The target is a bacterial ABM domain-containing protein.

Target sequence: MNIIVAGYLSIKAGKRDEFINASLEAVSQARKHPDCEDFSVSADPIDQNRVNIFEKWKSRASLDVFRAEGPDNGSFALIDAFHVAEYEIGTFCHKES

Starting nanobody sequence: EVQLLESGGGLVQPGGSLRLSCAASGFTFSNSVMSWVRQAPGKGPEWVSGISGKDGDTYYAASVKGRFTISRDNSKNTLYLQMNSLRAEDTAVYYCARYGSNGFSGSLDPRGQGTLVTVSS

All structures and binding outcomes described here are computational predictions, not measurements.

The first variant combines G50H in CDR2 with S105G in CDR3. Binder G50 grazes target F76, while S105 hydrogen-bonds to target R67 and E86. The variant scores below the starting sequence, which remains the working design. No reliable pose emerges; losing the serine hydroxyl or crowding F76 could be responsible.

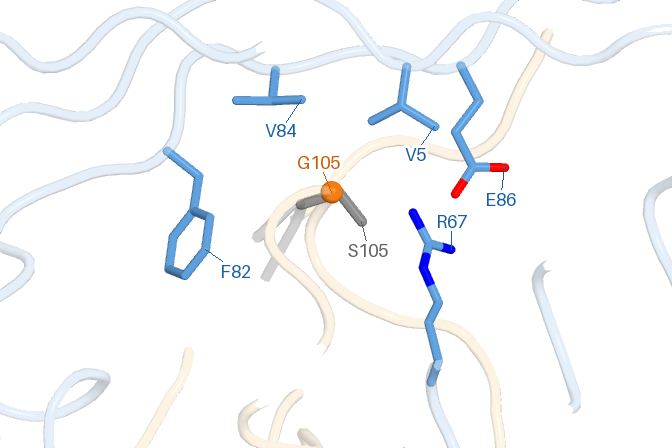
S105G near target R67 and E86, with the old side chain gray, the new one orange and target residues blue. In every panel, a dashed line is a polar contact in that particular model; the text counts only contacts that most of the models share.

G50R, N102F and F104V come next. Binder G50 borders target F76, N102 hydrogen-bonds to the target's F66 backbone, and F104 sits among target F19, S23, A26, F39, V41 and I53. Predicted affinity decreases. The binding mode is uncertain, but valine plausibly underfills this largely hydrophobic pocket.

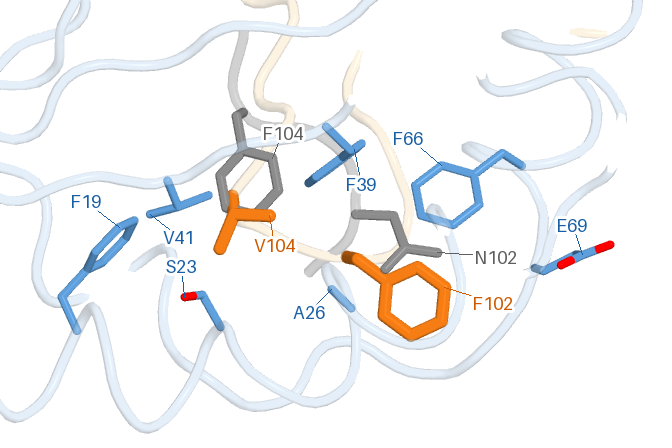
F104V and N102F with target F19, F39, V41 and F66.

G100T and D109G alter a binder glycine that brushes target G70 and P71 and an aspartate close to target D64. The variant ranks higher and becomes the working design. T100 hydrogen-bonds to the target's R67 backbone and rests against G70, while G109 removes a pairing of negative charges. Either change could account for the gain.

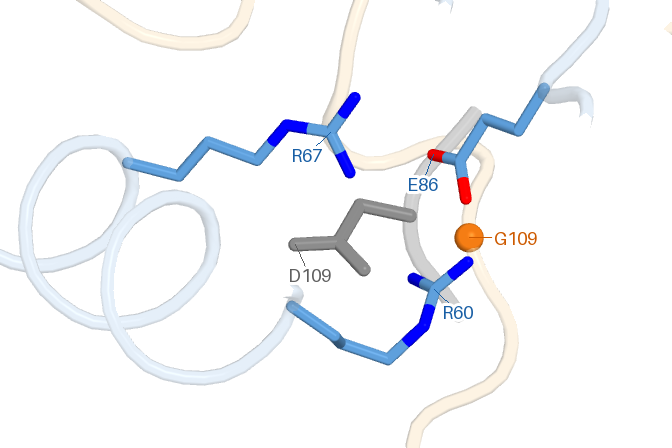
D109G near target R60, R67 and E86, with the old binder superposed on the new pose.

S101Q, F104Y and S107D change the binder's hydrogen-bonding partner for the target P71 backbone, its pocket phenylalanine and a serine at the edge of target R67. The variant scores far below the working design. Without a dependable pose, the loss cannot be traced to any one mutation.

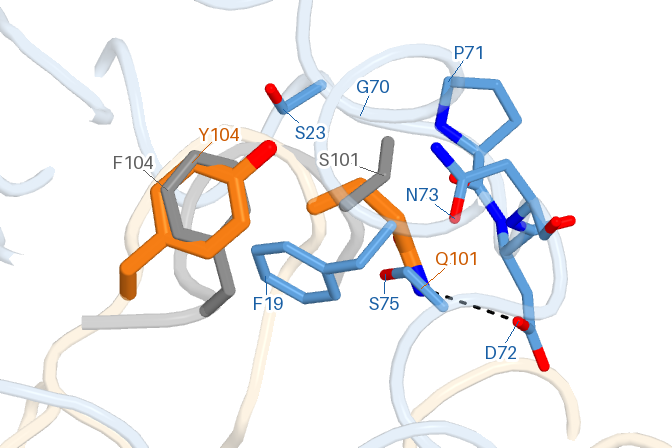
F104Y and S101Q with target F19, S23, P71 and N73.

N102D, S105R and S107R introduce charges into CDR3. Binder N102 contacts target F66, R67 and G70, S105 now lies against target V84, and S107 skims R67. The variant ranks much lower and cannot be placed with confidence. Burying a carboxylate or bringing arginines near target R67 may be costly.

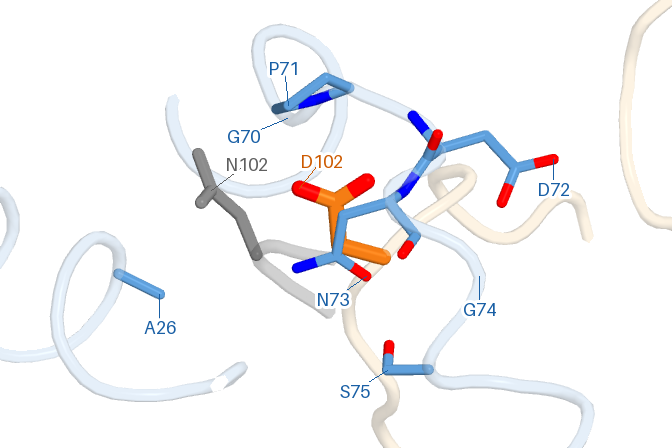
N102D near target A26, G70 and P71, with the variant superposed on the earlier pose.

V33T in CDR1 is paired with Y99W in CDR3. Both original residues touch target F76, and Y99 also meets target I79 and F82 and hydrogen-bonds to S75. Predicted affinity increases, and both mutations are kept. T33 retains the F76 contact and hydrogen-bonds to target D72, while W99 lies against both. Threonine may help by adding a hydroxyl to a valine-like shape, although its effect is not separated from the tryptophan's.

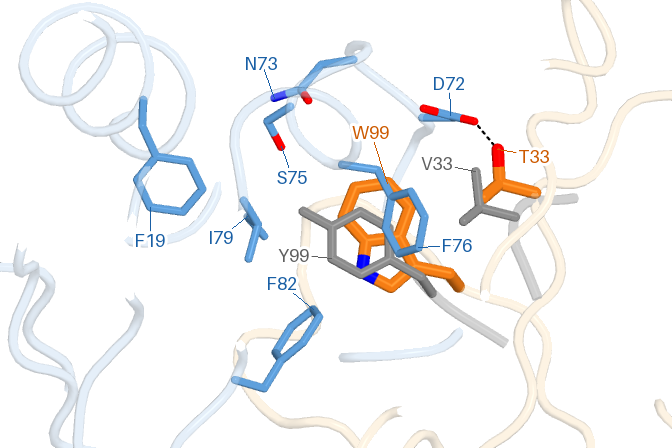
Y99W and V33T with target D72, S75, F76 and F82.

W99L and G109R replace that tryptophan and a binder glycine in marginal contact with target D64 and R67. The pair is predicted to destabilize the complex strongly. L99 keeps only target F76, and binder S101 loses its hydrogen bonds to target N73. R109 forms a salt bridge with D64 but presses against the like-charged target R60. Repulsion and lost contacts probably outweigh the new bridge.

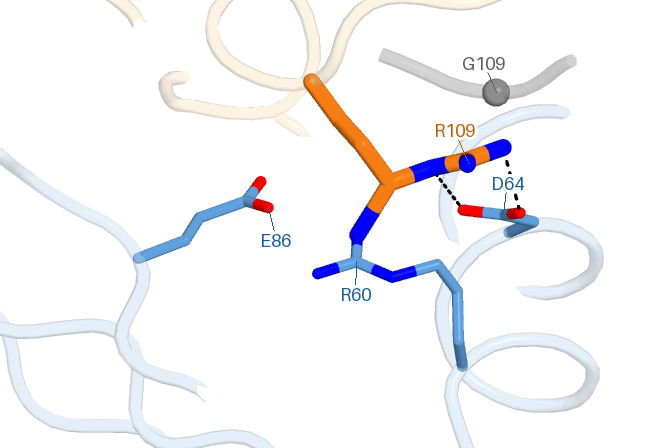
G109R near target R60 and D64, with the old binder superposed on the new pose.

W99L is next combined with S107D and L108S. Binder W99 covers target D72 and F76, the S107 backbone hydrogen-bonds to target R67, and L108 scarcely reaches R67. The variant ranks lower. L99 again lacks the D72 contact, and D107 keeps the backbone bond but sits near the acidic target E86. Both reduced packing and repulsion may contribute.

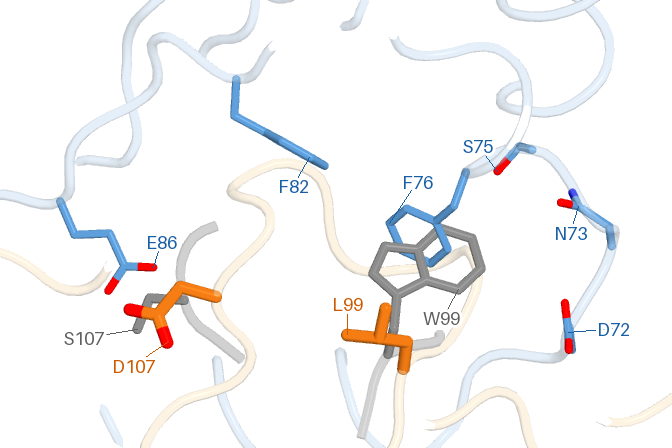
W99L and S107D with target D72, F76 and E86.

N102I and F104V put branched aliphatic side chains in place of the asparagine bonded to the target F66 backbone and the pocket phenylalanine. Predicted affinity decreases sharply. The pose is unresolved, but isoleucine cannot form a side-chain hydrogen bond, and valine may again leave the pocket partly empty.

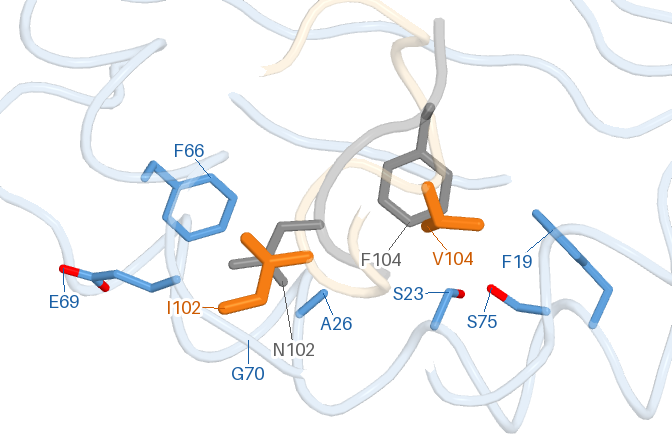
F104V and N102I with target F19, S23, A26 and F66.

S52T, N102Y and G106P follow. Binder S52 in CDR2 has no stable contact, N102 lies against target F66, R67 and G70, and G106 grazes target F82. The variant scores above the working design and replaces it. Y102 hydrogen-bonds to target E25 and spreads across A26, Q29, F66, E69, G70 and P71, whereas T52 and P106 touch the target only lightly. The ring's broad coverage is a plausible cause, though proline may also stiffen the loop.

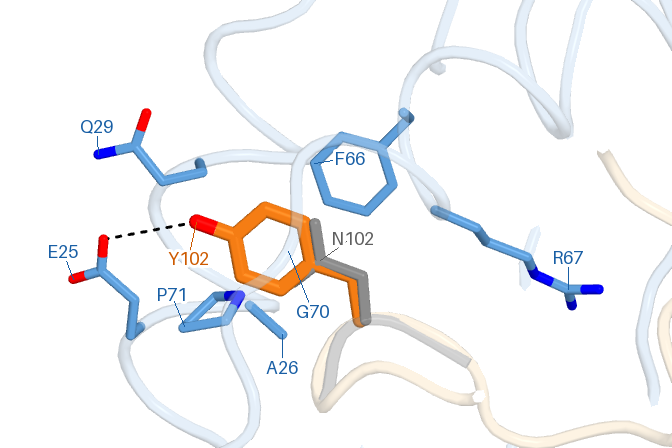
N102Y with target E25, A26, Q29 and F66.

Y102L alone exchanges that ring, which bridges the target helices bearing E25 and F66, for an aliphatic side chain. Predicted affinity decreases. L102 contacts only target A26, F66 and G70 and cannot bond to E25, suggesting that hydrophobicity does not substitute for tyrosine's reach.

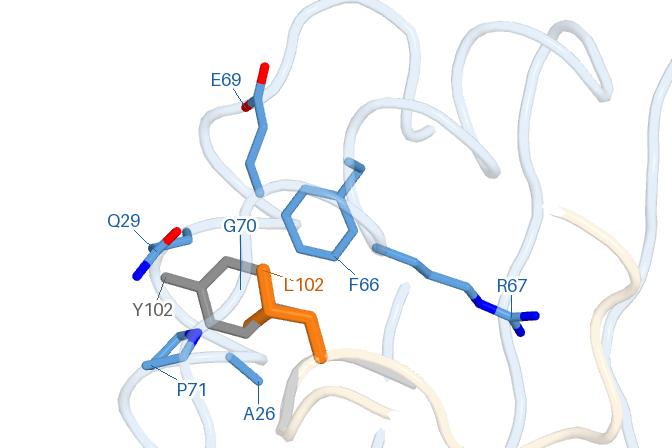
Y102L with target A26, Q29, F66 and G70.

Y102P and G103A change the same tyrosine and the adjacent glycine, which just reaches target R67. The pair ranks far lower. A103 meets R67, but P102 retains only target F66 and G70, and binder F104 loses target S23 and A26. Removing the ring and constraining the backbone may together unsettle the loop.

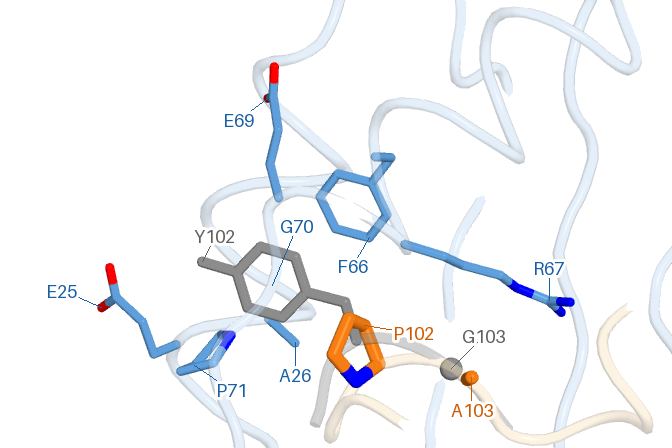
Y102P and G103A with target A26, F66, R67 and G70.

Y59V and F104Y alter a CDR2 tyrosine lying against target F76 and A77, along with the pocket residue. Predicted affinity is essentially unchanged, and neither mutation is kept. V59 touches target F76 and D80, while binder T52 gains F76 and A77. Y104 stays in the pocket, trading target S23 and A26 for L9. The pocket seems to tolerate another aromatic ring, although opposing effects could cancel.

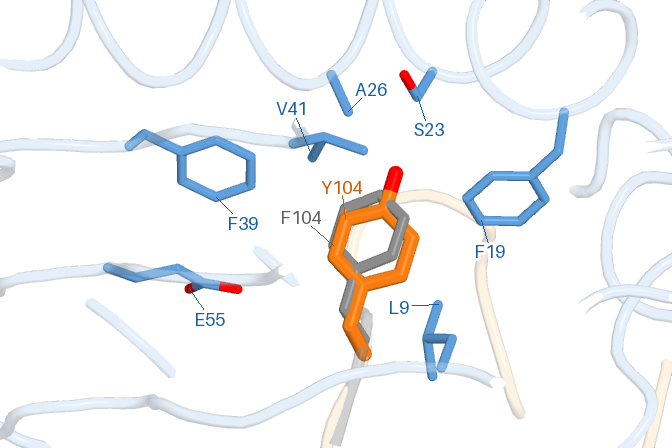
F104Y with target L9, F19, F39 and V41.

P106M replaces a proline at the fringe of target V84 and E86. The mutation is predicted to destabilize the complex. M106 reaches target F82, and binder F104 exchanges target A26 for L9. These contacts do not explain the loss; proline may matter mainly for loop shape.

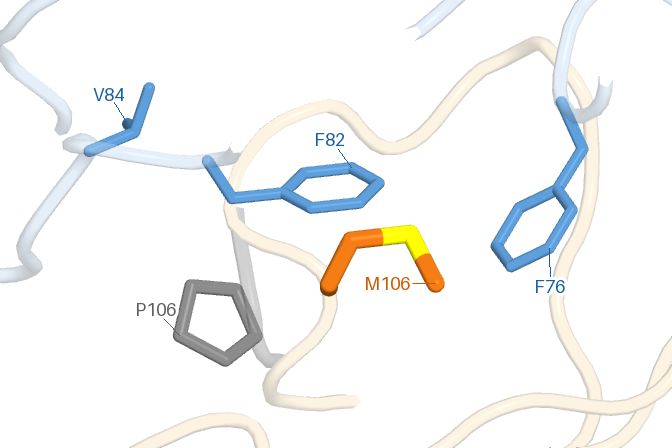
P106M with target F76, F82 and V84.

S105D changes a serine that hydrogen-bonds to target R67 and E86 and rests against V84 and E86. Predicted affinity increases, and the mutation joins the working design. D105 gives up those bonds for one to the target V84 backbone and lies against F82 and V84. Binder P106 and L108 gain contacts with F82 and V84, respectively, so the loop may settle more closely along this target strand.

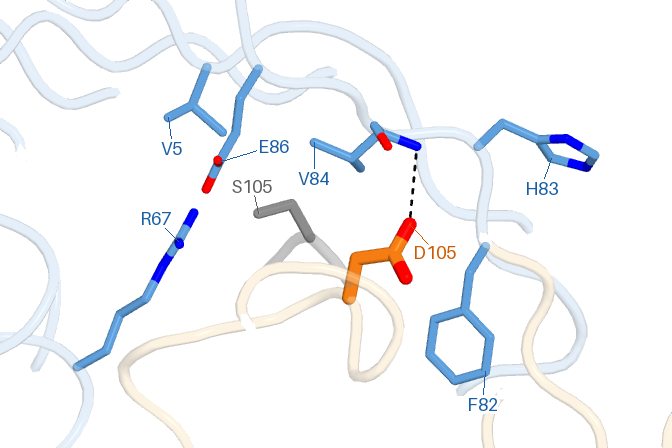
S105D with target R67, F82, V84 and E86.

F104R and P106N replace the pocket phenylalanine and the proline now touching target F82. The variant scores far below the working design and yields no trustworthy pose. A charge in the hydrophobic pocket is probably costly, and losing proline may add to the penalty.

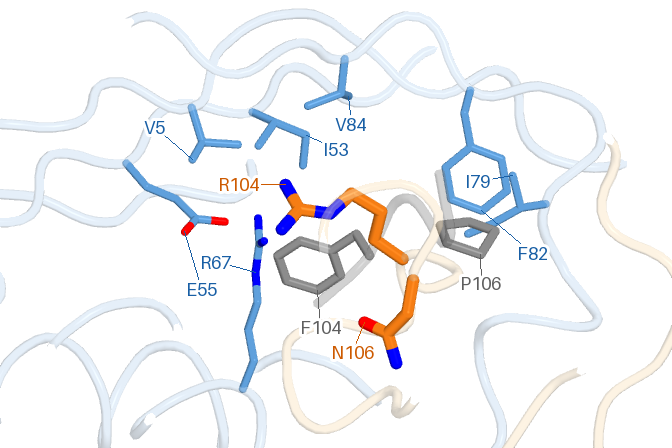
F104R and P106N with target I53, E55, F82 and V84.

S32K, W99H and P106Y are tested together. Binder S32 in CDR1 skims target D72, W99 covers target D72, S75 and F76, and P106 meets target F82. Predicted affinity decreases greatly. The geometry is too uncertain to assign a cause, though a smaller ring at 99 and the missing proline are both candidates.

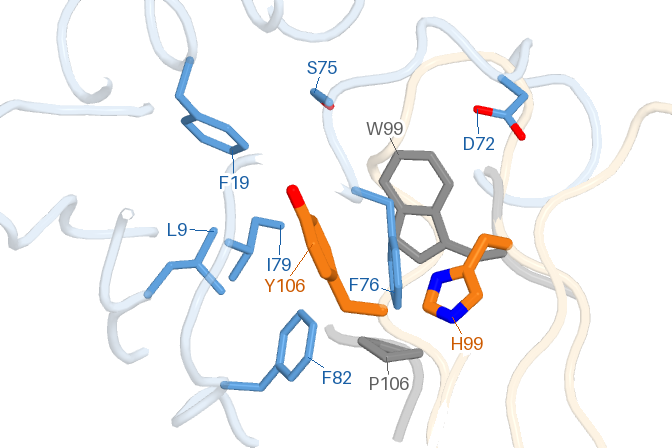
P106Y and W99H near target D72, F76 and F82, with the variant superposed on the earlier pose.

Y102G removes a side chain that now contacts target E25, A26, Q29, F66, R67, E69, G70 and P71. The variant ranks much lower. G102 makes only glancing contacts, and binder F104 loses target S23. The tyrosine appears to supply substantial packing and may also steady the loop.

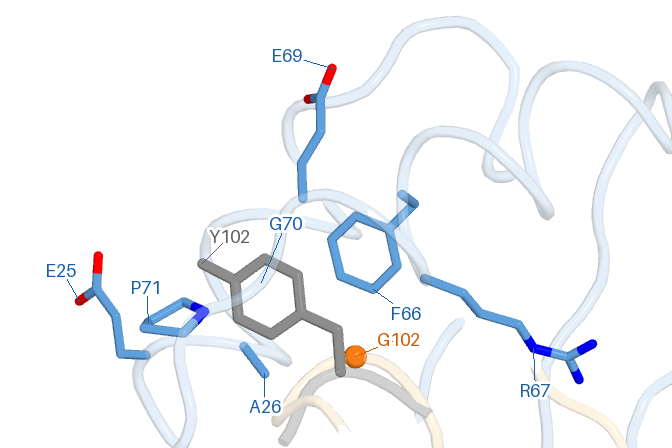
Y102G with target E25, A26, F66 and P71.

S101Q and Y102K change the serine bonded to the target P71 backbone and that same tyrosine. Together they are predicted to destabilize the complex severely. Q101 keeps the backbone-to-backbone bond and exchanges the side-chain bond to P71 for one to target N73. K102 hydrogen-bonds to target Q29 and forms a salt bridge with E69, but loses E25, A26 and P71. The new polar interactions apparently fail to compensate.

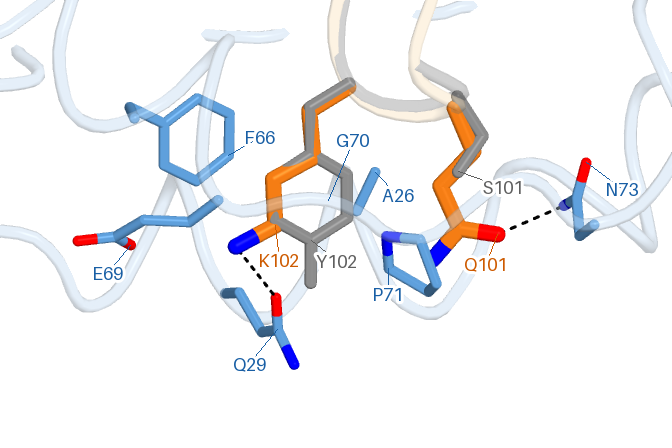
Y102K and S101Q with target Q29, E69, P71 and N73.

The best design overall carries V33T, S52T, Y99W, G100T, N102Y, S105D, G106P and D109G. It ranks far higher than the starting nanobody, and its interface is predicted with confidence.

Final sequence: EVQLLESGGGLVQPGGSLRLSCAASGFTFSNSTMSWVRQAPGKGPEWVSGITGKDGDTYYAASVKGRFTISRDNSKNTLYLQMNSLRAEDTAVYYCARWTSYGFDPSLGPRGQGTLVTVSS

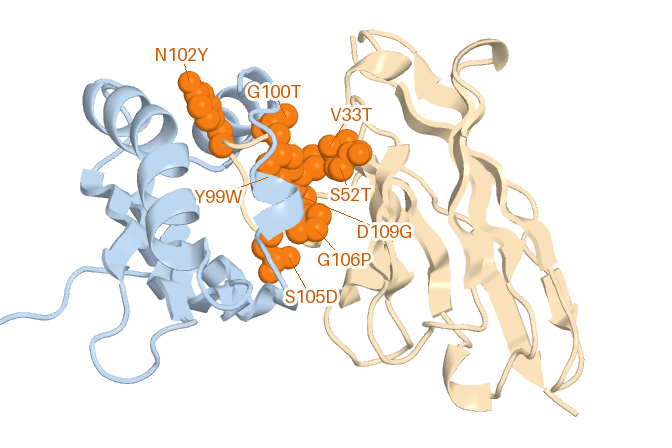
The final complex, with the target pale blue, the binder pale orange and side chains that differ from the start as orange spheres.

The predictions favor an interface carried by three aromatic residues in the binder's CDR3. F104 fills the pocket formed by target L9, F19, S23, F39, V41 and I53, where tyrosine also appears tolerated. Y102 spans two target helices and the adjoining loop, and ranks above leucine or glycine; its E25 hydrogen bond is absent from the final model, so broad packing probably matters more. W99 covers target D72, S75 and F76, with binder T33, W47 and Y59 also surrounding F76.

Around these rings, the favored design uses short polar side chains. Binder T33 hydrogen-bonds to target D72, while T100, S101 and D105 bond to the target backbone at R67, P71 and V84, respectively. Proline is preferred at binder position 106, and an uncharged residue seems to suit 109, near the oppositely charged target R60 and D64. The predictions disfavor small or aliphatic residues at 102 and, on evidence from combined mutations only, smaller side chains at 99, glutamine at 101, valine or arginine at 104, bulky residues at 50, and charges at 102 or 107.